Side-chain replacements in a minibinder against a Bacteroidota nuclear transport factor 2 family protein

The site on this nuclear transport factor 2 family protein from Bacteroidota is largely helical, with alanines and an aromatic ring interspersed among hydroxyl, amide and charged groups. The chemical problem is to cover the nonpolar surface while leaving the polar groups access to water or to hydrogen-bonding partners. All structures and binding effects described here are computed, not measured, and may be mistaken.

Target sequence (possibly one domain of the protein): MVTETFAKSFADTWAAAWNAHNLDAILSHYSDNFTIETPMAAKLLAGNEGVVHGKEAVREYWQIGLQRIPDLHFEILDVLTGINSLTIYYINTATGRKSAESLFFNDTGKIHRAFVMYS

Starting binder sequence: RRYGGLSEEEEREEYRRFLRSAIATFEDRLAELERSGRDDPETRAKKARLRSAIRFLRRKLAQ

Computed backbone of the complex, before any changes:
Amino acid sequence: MVTETFAKSFADTWAAAWNAHNLDAILSHYSDNFTIETPMAAKLLAGNEGVVHGKEAVREYWQIGLQRIPDLHFEILDVLTGINSLTIYYINTATGRKSAESLFFNDTGKIHRAFVMYS
Amino acid sequence: RRYGGLSEEEEREEYRRFLRSAIATFEDRLAELERSGRDDPETRAKKARLRSAIRFLRRKLAQ
């Protein structure tokens, strides 16, 4: 079960990893076979319908994202908690775009499903 | 039977432990880059972002 204290510490650490552009630190929170559903993948990856499977495929996708937005910087606006999930509501200050990202934890404490929604 | 403040203190310490672990990860990566001796613009940018992330987490830790 995700506590509010864990959600806050996780979100701060997650944003710090993204703002360091440190893909290894970001990916350390995820299971090897996790999936992410995001409209951005449909825009950046030819033939993709918005779902990326597996840590290595997501690494490649995120590398493209960081290359496209080299001044990417996330500021957390809010953190919401579920039973085994949390949602980070944040703004990318490089683009002005707000996102809600819902992260679902498996039994080993790794994220196995992620969903991104844009304003 | 419960200390009213003890649960809050335990939660705050768990938050701090989590942040310290993340800081240690970033510090290890920064040390690795410093030992590499590389000084290209990409490496300098990676170091700068790691230093900024460490500083951010340390500010949170101090609150």
């Amino acid at each position: 079960m995700v506590t509010e204290t864990f959600a806050k510490s996780f979100a701060d650490t997650w944003a710090a990893a993204w703002n360091a552009h440190n893909l290894d630190a970001i990916l350390s929170h995820y299971s090897d076979n996790f999936t992410i559903e995001t409209p951005m993948a449909a825009k950046l990856l030819a033939g993709n319908e918005g779902v990326v499977h597996g840590k290595e495929a997501v690494r490649e996708y995120w590398q493209i994202g960081l290359q496209r937005i080299p001044d990417l910087h996330f500021e957390i606006l809010d953190v919401l908690t579920g039973i085994n999930s949390l949602t980070i509501y944040y703004i990318n200050t490089a683009t002005g775009r707000k996102s809600a990202e819902s992260l679902f934890f498996n039994d080993t404490g790794k994220i196995h499903r992620a969903f991104v929604m844009y304003s | 039977r419960r200390y009213g403040g003890l649960s809050e203190e335990e939660e705050r310490e768990e938050y701090r432990r989590f942040l310290r672990s993340a800081i240690a990860t970033f510090e290890d990566r920064l040390a690795e880059l410093e030992r590499s001796g590389r000084d290209d613009p990409e490496t300098r940018a990676k170091k700068a972002r790691l230093r900024s992330a460490i500083r951010f987490l340390r500010r949170k830790l101090a609150q």

The binder has 63 residues and meets the target with two helices. The first runs along the target from Thr5 to Ala25, and the second lies against target Asp12, Thr13, Ala16, Ala20 and His21. Each trial alters the parent, meaning the best design so far, and is compared with it. Replacements are always in the binder.

Trial 1. Our model estimates that Phe18→Ile/Arg29→Ser boosts binding. In the first helix, Phe18 packs against target Phe6, Ser9, Phe10 and Thr13, whereas the smaller Ile18 keeps only Ser9. Further along, position 29 grazes target Asn22 as either arginine or serine. The contacts do not explain the gain, and neither replacement can be credited alone. This variant becomes the parent.

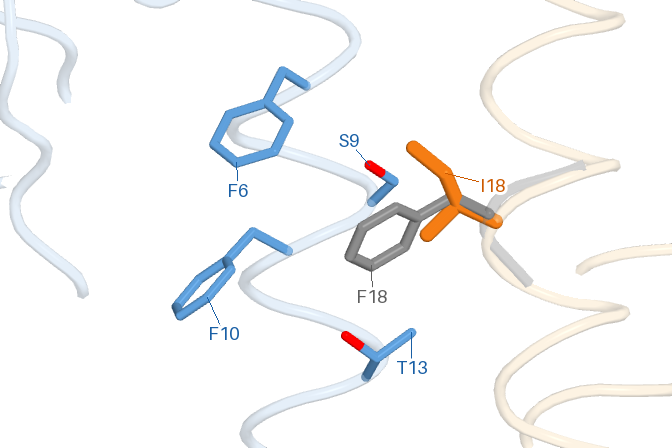
Binder Phe18→Ile, with the old side chain in gray, the new one in orange, and target Phe6, Ser9, Phe10 and Thr13 in blue. Only one of the repeated predictions is pictured each time, with dashes for its possible hydrogen bonds; a bond that most other predictions lack is treated as absent in the text.

Trial 2. Glu11→Asp/Lys60→Gly probably impairs binding severely. In the parent, Glu11 of the first helix packs on and hydrogen-bonds to target Thr5, while Lys60 of the second lies against target Asp12. The variant cannot be placed reliably on the target. Aspartate may be too short to reach the threonine, and glycine both removes a complementary charge and tends to weaken helices. The parent is retained.

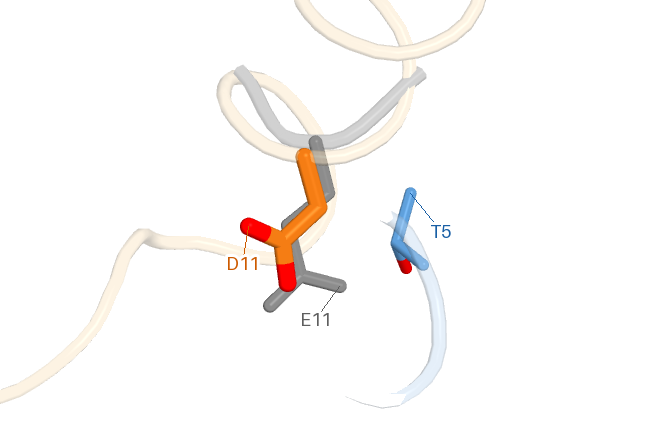
Binder Glu11→Asp beside target Thr5.

Trial 3. As a result of Glu11→His/Phe56→Tyr, much affinity toward the target is predicted to be lost. No dependable binding arrangement emerges. Histidine lacks the carboxylate that the parent offers target Thr5. In the second helix, Phe56 covers target Asp12 and Ala16, where an added hydroxyl might be hard to accommodate. Either could be responsible, and neither is kept.

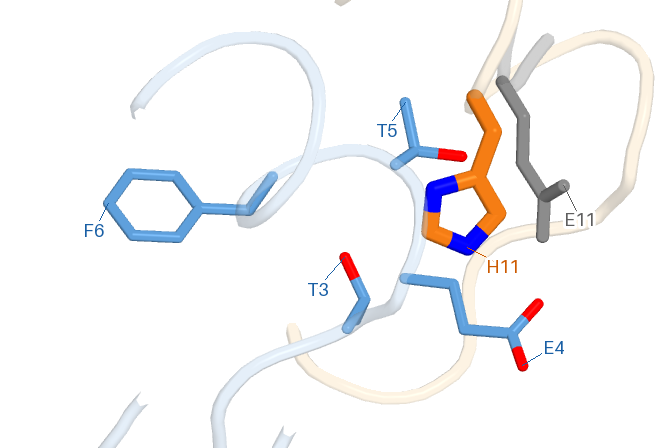
Binder Glu11→His near target Thr3, Glu4, Thr5 and Phe6, with the variant laid onto the parent's pose.

Trial 4. Our model estimates that Thr25→Ile diminishes binding. Neither side chain at this first-helix position makes lasting contact with the target, so the interface offers no direct explanation. The replacement may add hydrophobic surface with nothing on the target to bury it. Threonine stays.

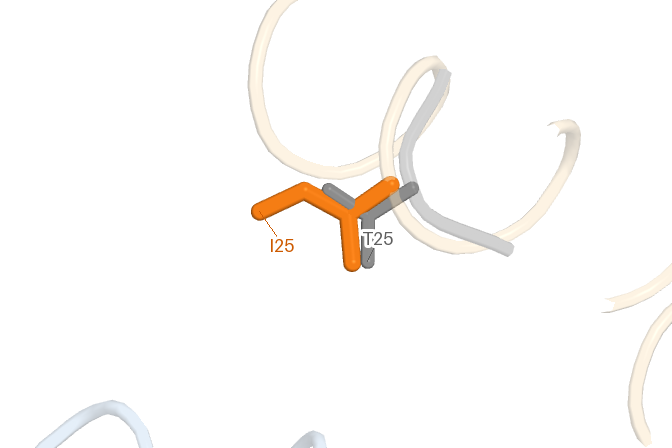
Binder Thr25→Ile, with no target residue close enough to be drawn.

Trial 5. Glu11→Gln/Phe56→Pro probably weakens binding greatly. The position of the binder on the target becomes uncertain. Glutamine preserves the length of the side chain that meets target Thr5, but not its charge. Proline removes the ring covering target Asp12 and Ala16 and, lacking a backbone NH, may distort the second helix. The parent is unchanged.

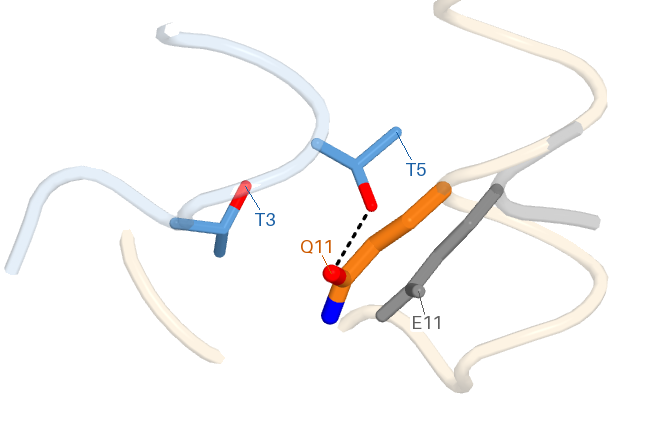
Binder Glu11→Gln near target Thr3 and Thr5.

Trial 6. With Gly5→Asn/Ile18→Glu, predicted affinity falls steeply. Gly5 lies in the N-terminal loop and has no persistent target contact, while Ile18 rests on target Ser9. The variant yields no trustworthy complex. Partly burying a carboxylate at position 18 could be costly, although losing the flexibility of glycine may also matter. Both replacements are dropped.

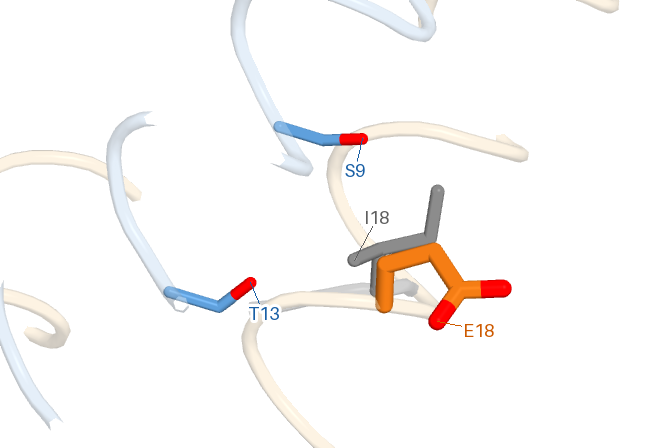
Binder Ile18→Glu beside target Ser9 and Thr13.

Trial 7. Our model estimates that Tyr3→Phe/Ile18→Val strengthens binding. Loop position 3 loses a hydroxyl and has no stable target contact with either ring. Valine keeps the packing against target Ser9 with one carbon fewer than isoleucine. A compact side chain may fit better here, but the contacts are unchanged and the two effects cannot be separated. This variant is the new parent.

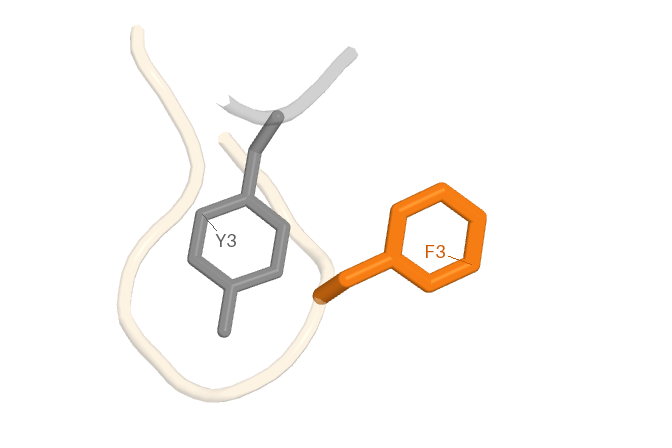
Binder Tyr3→Phe, with the old binder laid onto the new pose and no target residue near enough to be drawn.

Trial 8. Glu14→Arg/Leu19→Ile probably impairs binding substantially. Both positions are in the first helix, where Glu14 has no regular target partner and Leu19 packs against target Ser9 and Thr13. The variant has no well-defined placement. Isoleucine branches closer to the backbone and may fit less well, while the charge reversal could disturb the binder's own electrostatics. The parent stands.

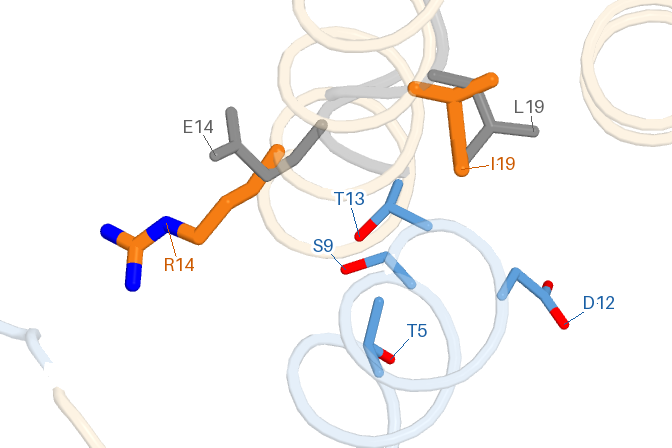
Binder Leu19→Ile and Glu14→Arg, with target Thr5, Ser9, Asp12 and Thr13.

Trial 9. As a result of Phe26→Arg/Lys60→Arg, a large loss of affinity is expected. In the parent, Phe26 of the first helix covers target Ala16 and Ala17, and Lys60 meets target Asp12. The modelled complex is no longer reliable. Alanine methyl groups cannot compensate a buried charge, so Arg26 is the likelier cause, although the milder exchange at position 60 is not tested alone. Neither is carried forward.

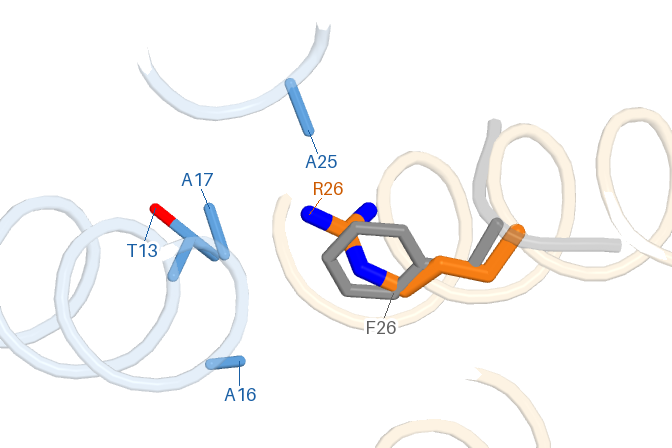
Binder Phe26→Arg near target Thr13, Ala16, Ala17 and Ala25, with the variant laid onto the parent's pose.

Trial 10. Our model estimates that Glu11→Lys/Leu50→Asp reduces binding. Lys11 loses the hydrogen bond to target Thr5 and only brushes that residue. In the second helix, Leu50 lightly touches target Ala20 and Asn22, whereas Asp50 hydrogen-bonds to Asn22. The new bond apparently does not repay the loss of the old one, of the nonpolar leucine, or of both. The parent is kept.

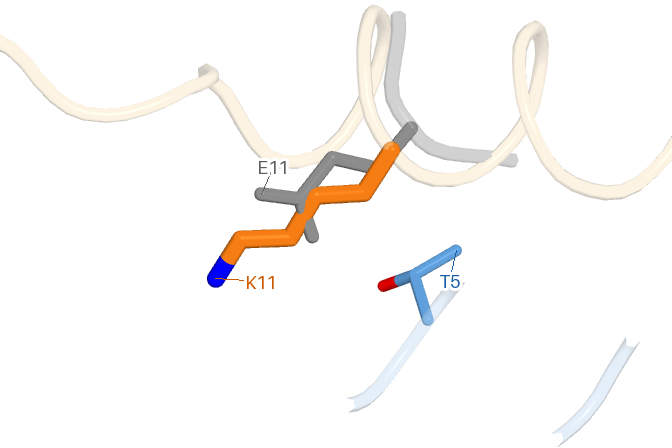
Binder Glu11→Lys beside target Thr5.

Trial 11. Thr25→Ile, now made in the parent from trial 7, probably impairs binding severely. Again neither residue engages the target consistently. The direction agrees with trial 4, but the contacts account for neither the loss nor its greater size. Thr25 remains.

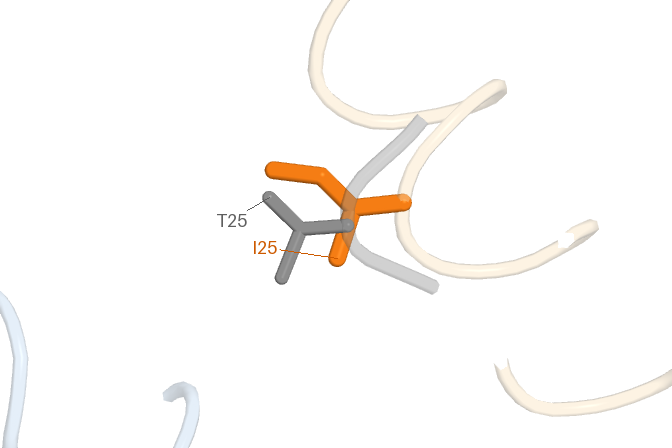
Binder Thr25→Ile, with no target residue within drawing range.

Trial 12. As a result of Ser29→Phe, affinity toward the target is predicted to decline. Serine only skims target Asn22, while phenylalanine packs against both Asn22 and target Ala25. The added contact therefore brings no benefit, perhaps because the ring shields a polar amide from water without supplying a hydrogen bond. Serine is retained.

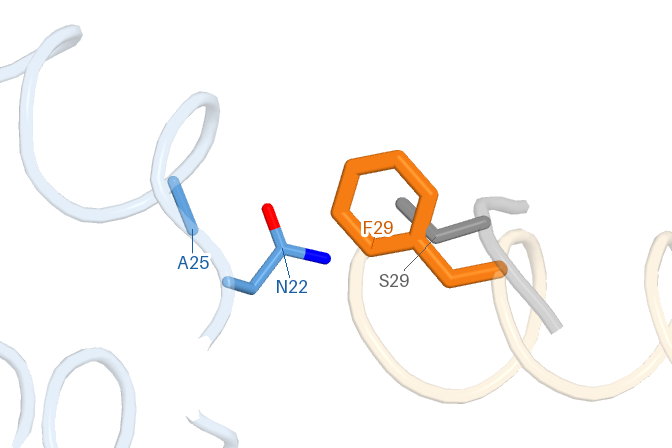
Binder Ser29→Phe beside target Asn22 and Ala25.

Trial 13. Our model estimates that Ser21→Glu boosts binding. This first-helix position has no sustained target contact before or after, so the effect is presumably indirect. Glutamate favors helical structure more than serine does and could pair with nearby binder arginines, which may steady the helix. The variant becomes the parent.

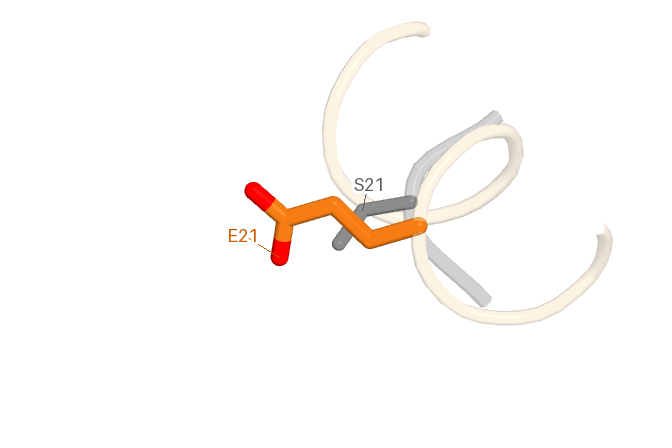
Binder Ser21→Glu, with no target residue close enough to be shown.

Trial 14. Thr25→Ile, in the parent carrying Glu21, probably weakens binding greatly. Unlike the threonine, Ile25 now makes glancing contact with target Ala25, and binder Ser29 gains a hydrogen bond to target Asn22. These additions do not explain the loss, which recurs across different parents and may arise within the binder itself. The replacement is discarded.

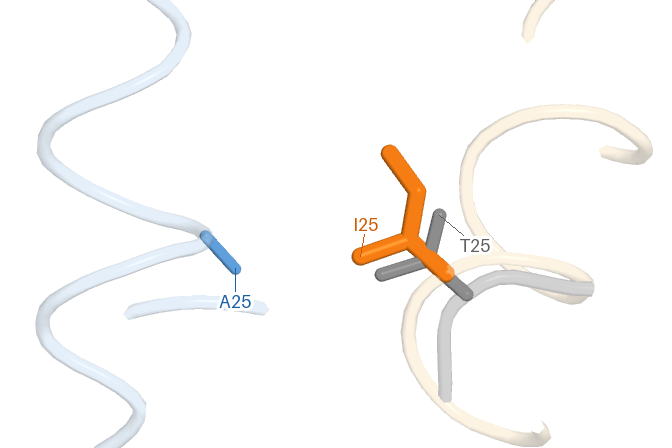
Binder Thr25→Ile near target Ala25.

Trial 15. With Arg2→Pro/Phe26→Leu, affinity is expected to fall. Proline gives up the packing of loop residue Arg2 on target Phe6. Leucine trades the firm contact of Phe26 with target Ala16 and Ala17 for light touches on Ala16, Ala20, Asn22 and Ala25. Binder Ser29 gains a hydrogen bond to target Asn22 and binder Leu50 packs on target Ala20, but binder Arg49 loses its hydrogen bond to the Ala20 backbone. The interface appears to shift unfavorably, and the parent stays.

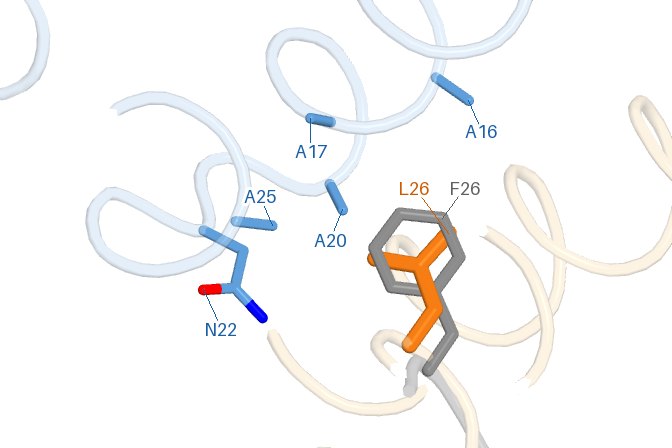
Binder Phe26→Leu among target Ala16, Ala17, Ala20, Asn22 and Ala25.

Trial 16. Our model estimates that Glu11→Gln alone diminishes binding. The hydrogen bond to target Thr5 disappears, leaving only a faint contact, and binder Leu57 no longer packs on target Thr13. Because the two side chains are similar in size, the result suggests that the carboxylate, a stronger acceptor than the amide, is what matters. Glu11 is kept.

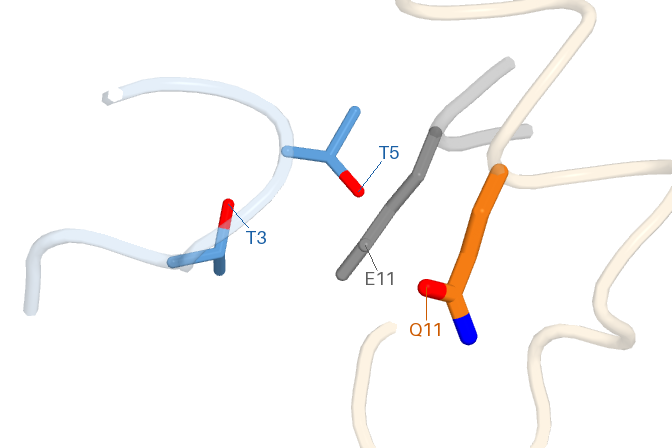
Binder Glu11→Gln with target Thr3 and Thr5.

Trial 17. Val18→Ile/Ala22→Thr probably impairs binding substantially. In the parent, Val18 packs on target Ser9 and Ala22, a helical turn away, packs on target Thr13. Both larger replacements make only marginal contact with Thr13, and the packing of position 18 on Ser9 is gone. The added bulk may hold the helices apart. Neither replacement is adopted.

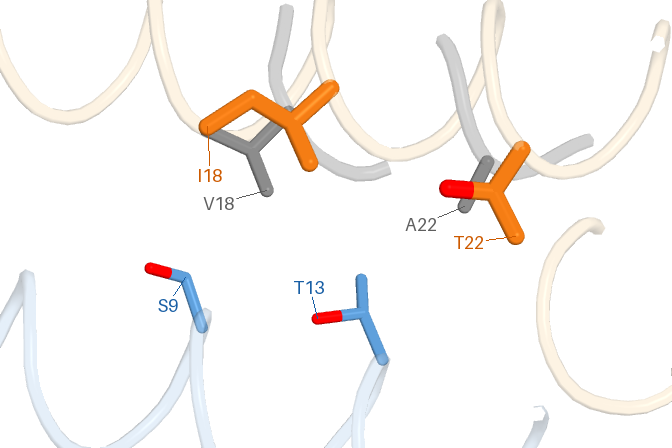
Binder Val18→Ile and Ala22→Thr opposite target Ser9 and Thr13.

Trial 18. As a result of Arg2→Pro/Val18→Ile, predicted affinity drops sharply. Position 2 still packs on target Phe6 and position 18 on target Ser9, and binder Tyr15 adds contact with target Thr5, so the contacts leave the loss unexplained. Each replacement also occurs in another unfavorable pair, but neither is isolated. The parent is unchanged.

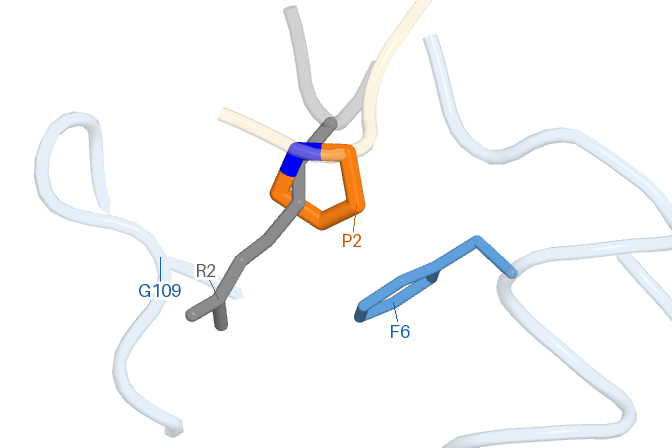
Binder Arg2→Pro near target Phe6 and Gly109.

Trial 19. Our model estimates that Phe3→Ile/Leu57→Met greatly diminishes binding. In this parent, Phe3 packs against target Met1, whereas isoleucine only grazes target Met1 and Thr3. Leu57 of the second helix spans target Asp12, Thr13 and Ala16, while the unbranched, more flexible methionine retains only Ala16. Looser packing at either position could account for the result, and the parent is retained.

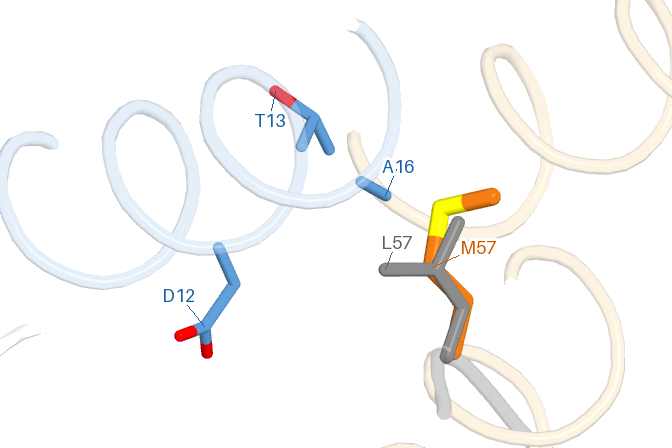
Binder Leu57→Met beside target Asp12, Thr13 and Ala16.

The best design overall is that of trial 13, which differs from the start by Tyr3→Phe/Phe18→Val/Ser21→Glu/Arg29→Ser. It is predicted to bind far better than the starting design, and its interface is modelled with confidence.

Final binder sequence: RRFGGLSEEEEREEYRRVLREAIATFEDSLAELERSGRDDPETRAKKARLRSAIRFLRRKLAQ

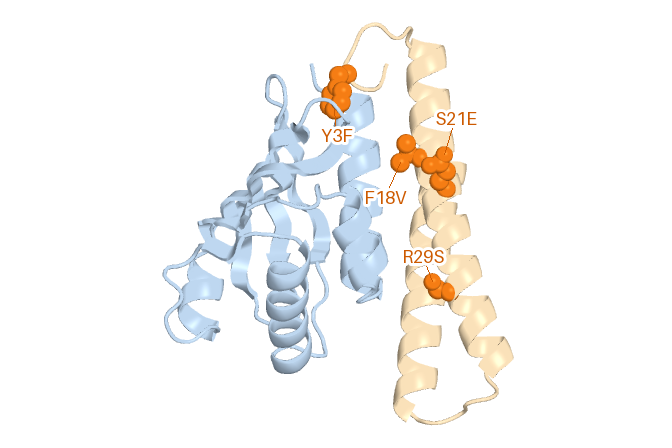
The final complex, with the target in pale blue, the binder in pale orange and the side chains that differ from the start as orange spheres.

For this target, the predictions favor a nonpolar center with specific polar contacts around it. Small binder residues, Val18 and Ala22, sit alongside Leu19 against target Ser9 and Thr13. Larger ones, Phe26, Phe56 and Leu57, cover the surface around target Ala16, and binder Arg2 and Phe3 rest on target Phe6 and Met1, respectively. Most of these preferences are inferred from paired replacements. The best-supported polar requirement is a glutamate at binder position 11 to hydrogen-bond with target Thr5. Binder Tyr15 bonds to target Asp12 and binder Arg49 to the target Ala20 backbone, although neither is varied, and binder Lys60 offers Asp12 an opposite charge.

Away from the center, the predictions favor polar binder residues: glutamate at 21, threonine at 25 and serine at 29. They disfavor isoleucine at 25, phenylalanine at 29 and loss of the carboxylate at 11 and, less certainly, charge at 18 or 26, extra bulk at 18 and 22, and proline or glycine in the second helix. Additional contact does not by itself improve predicted binding at this site.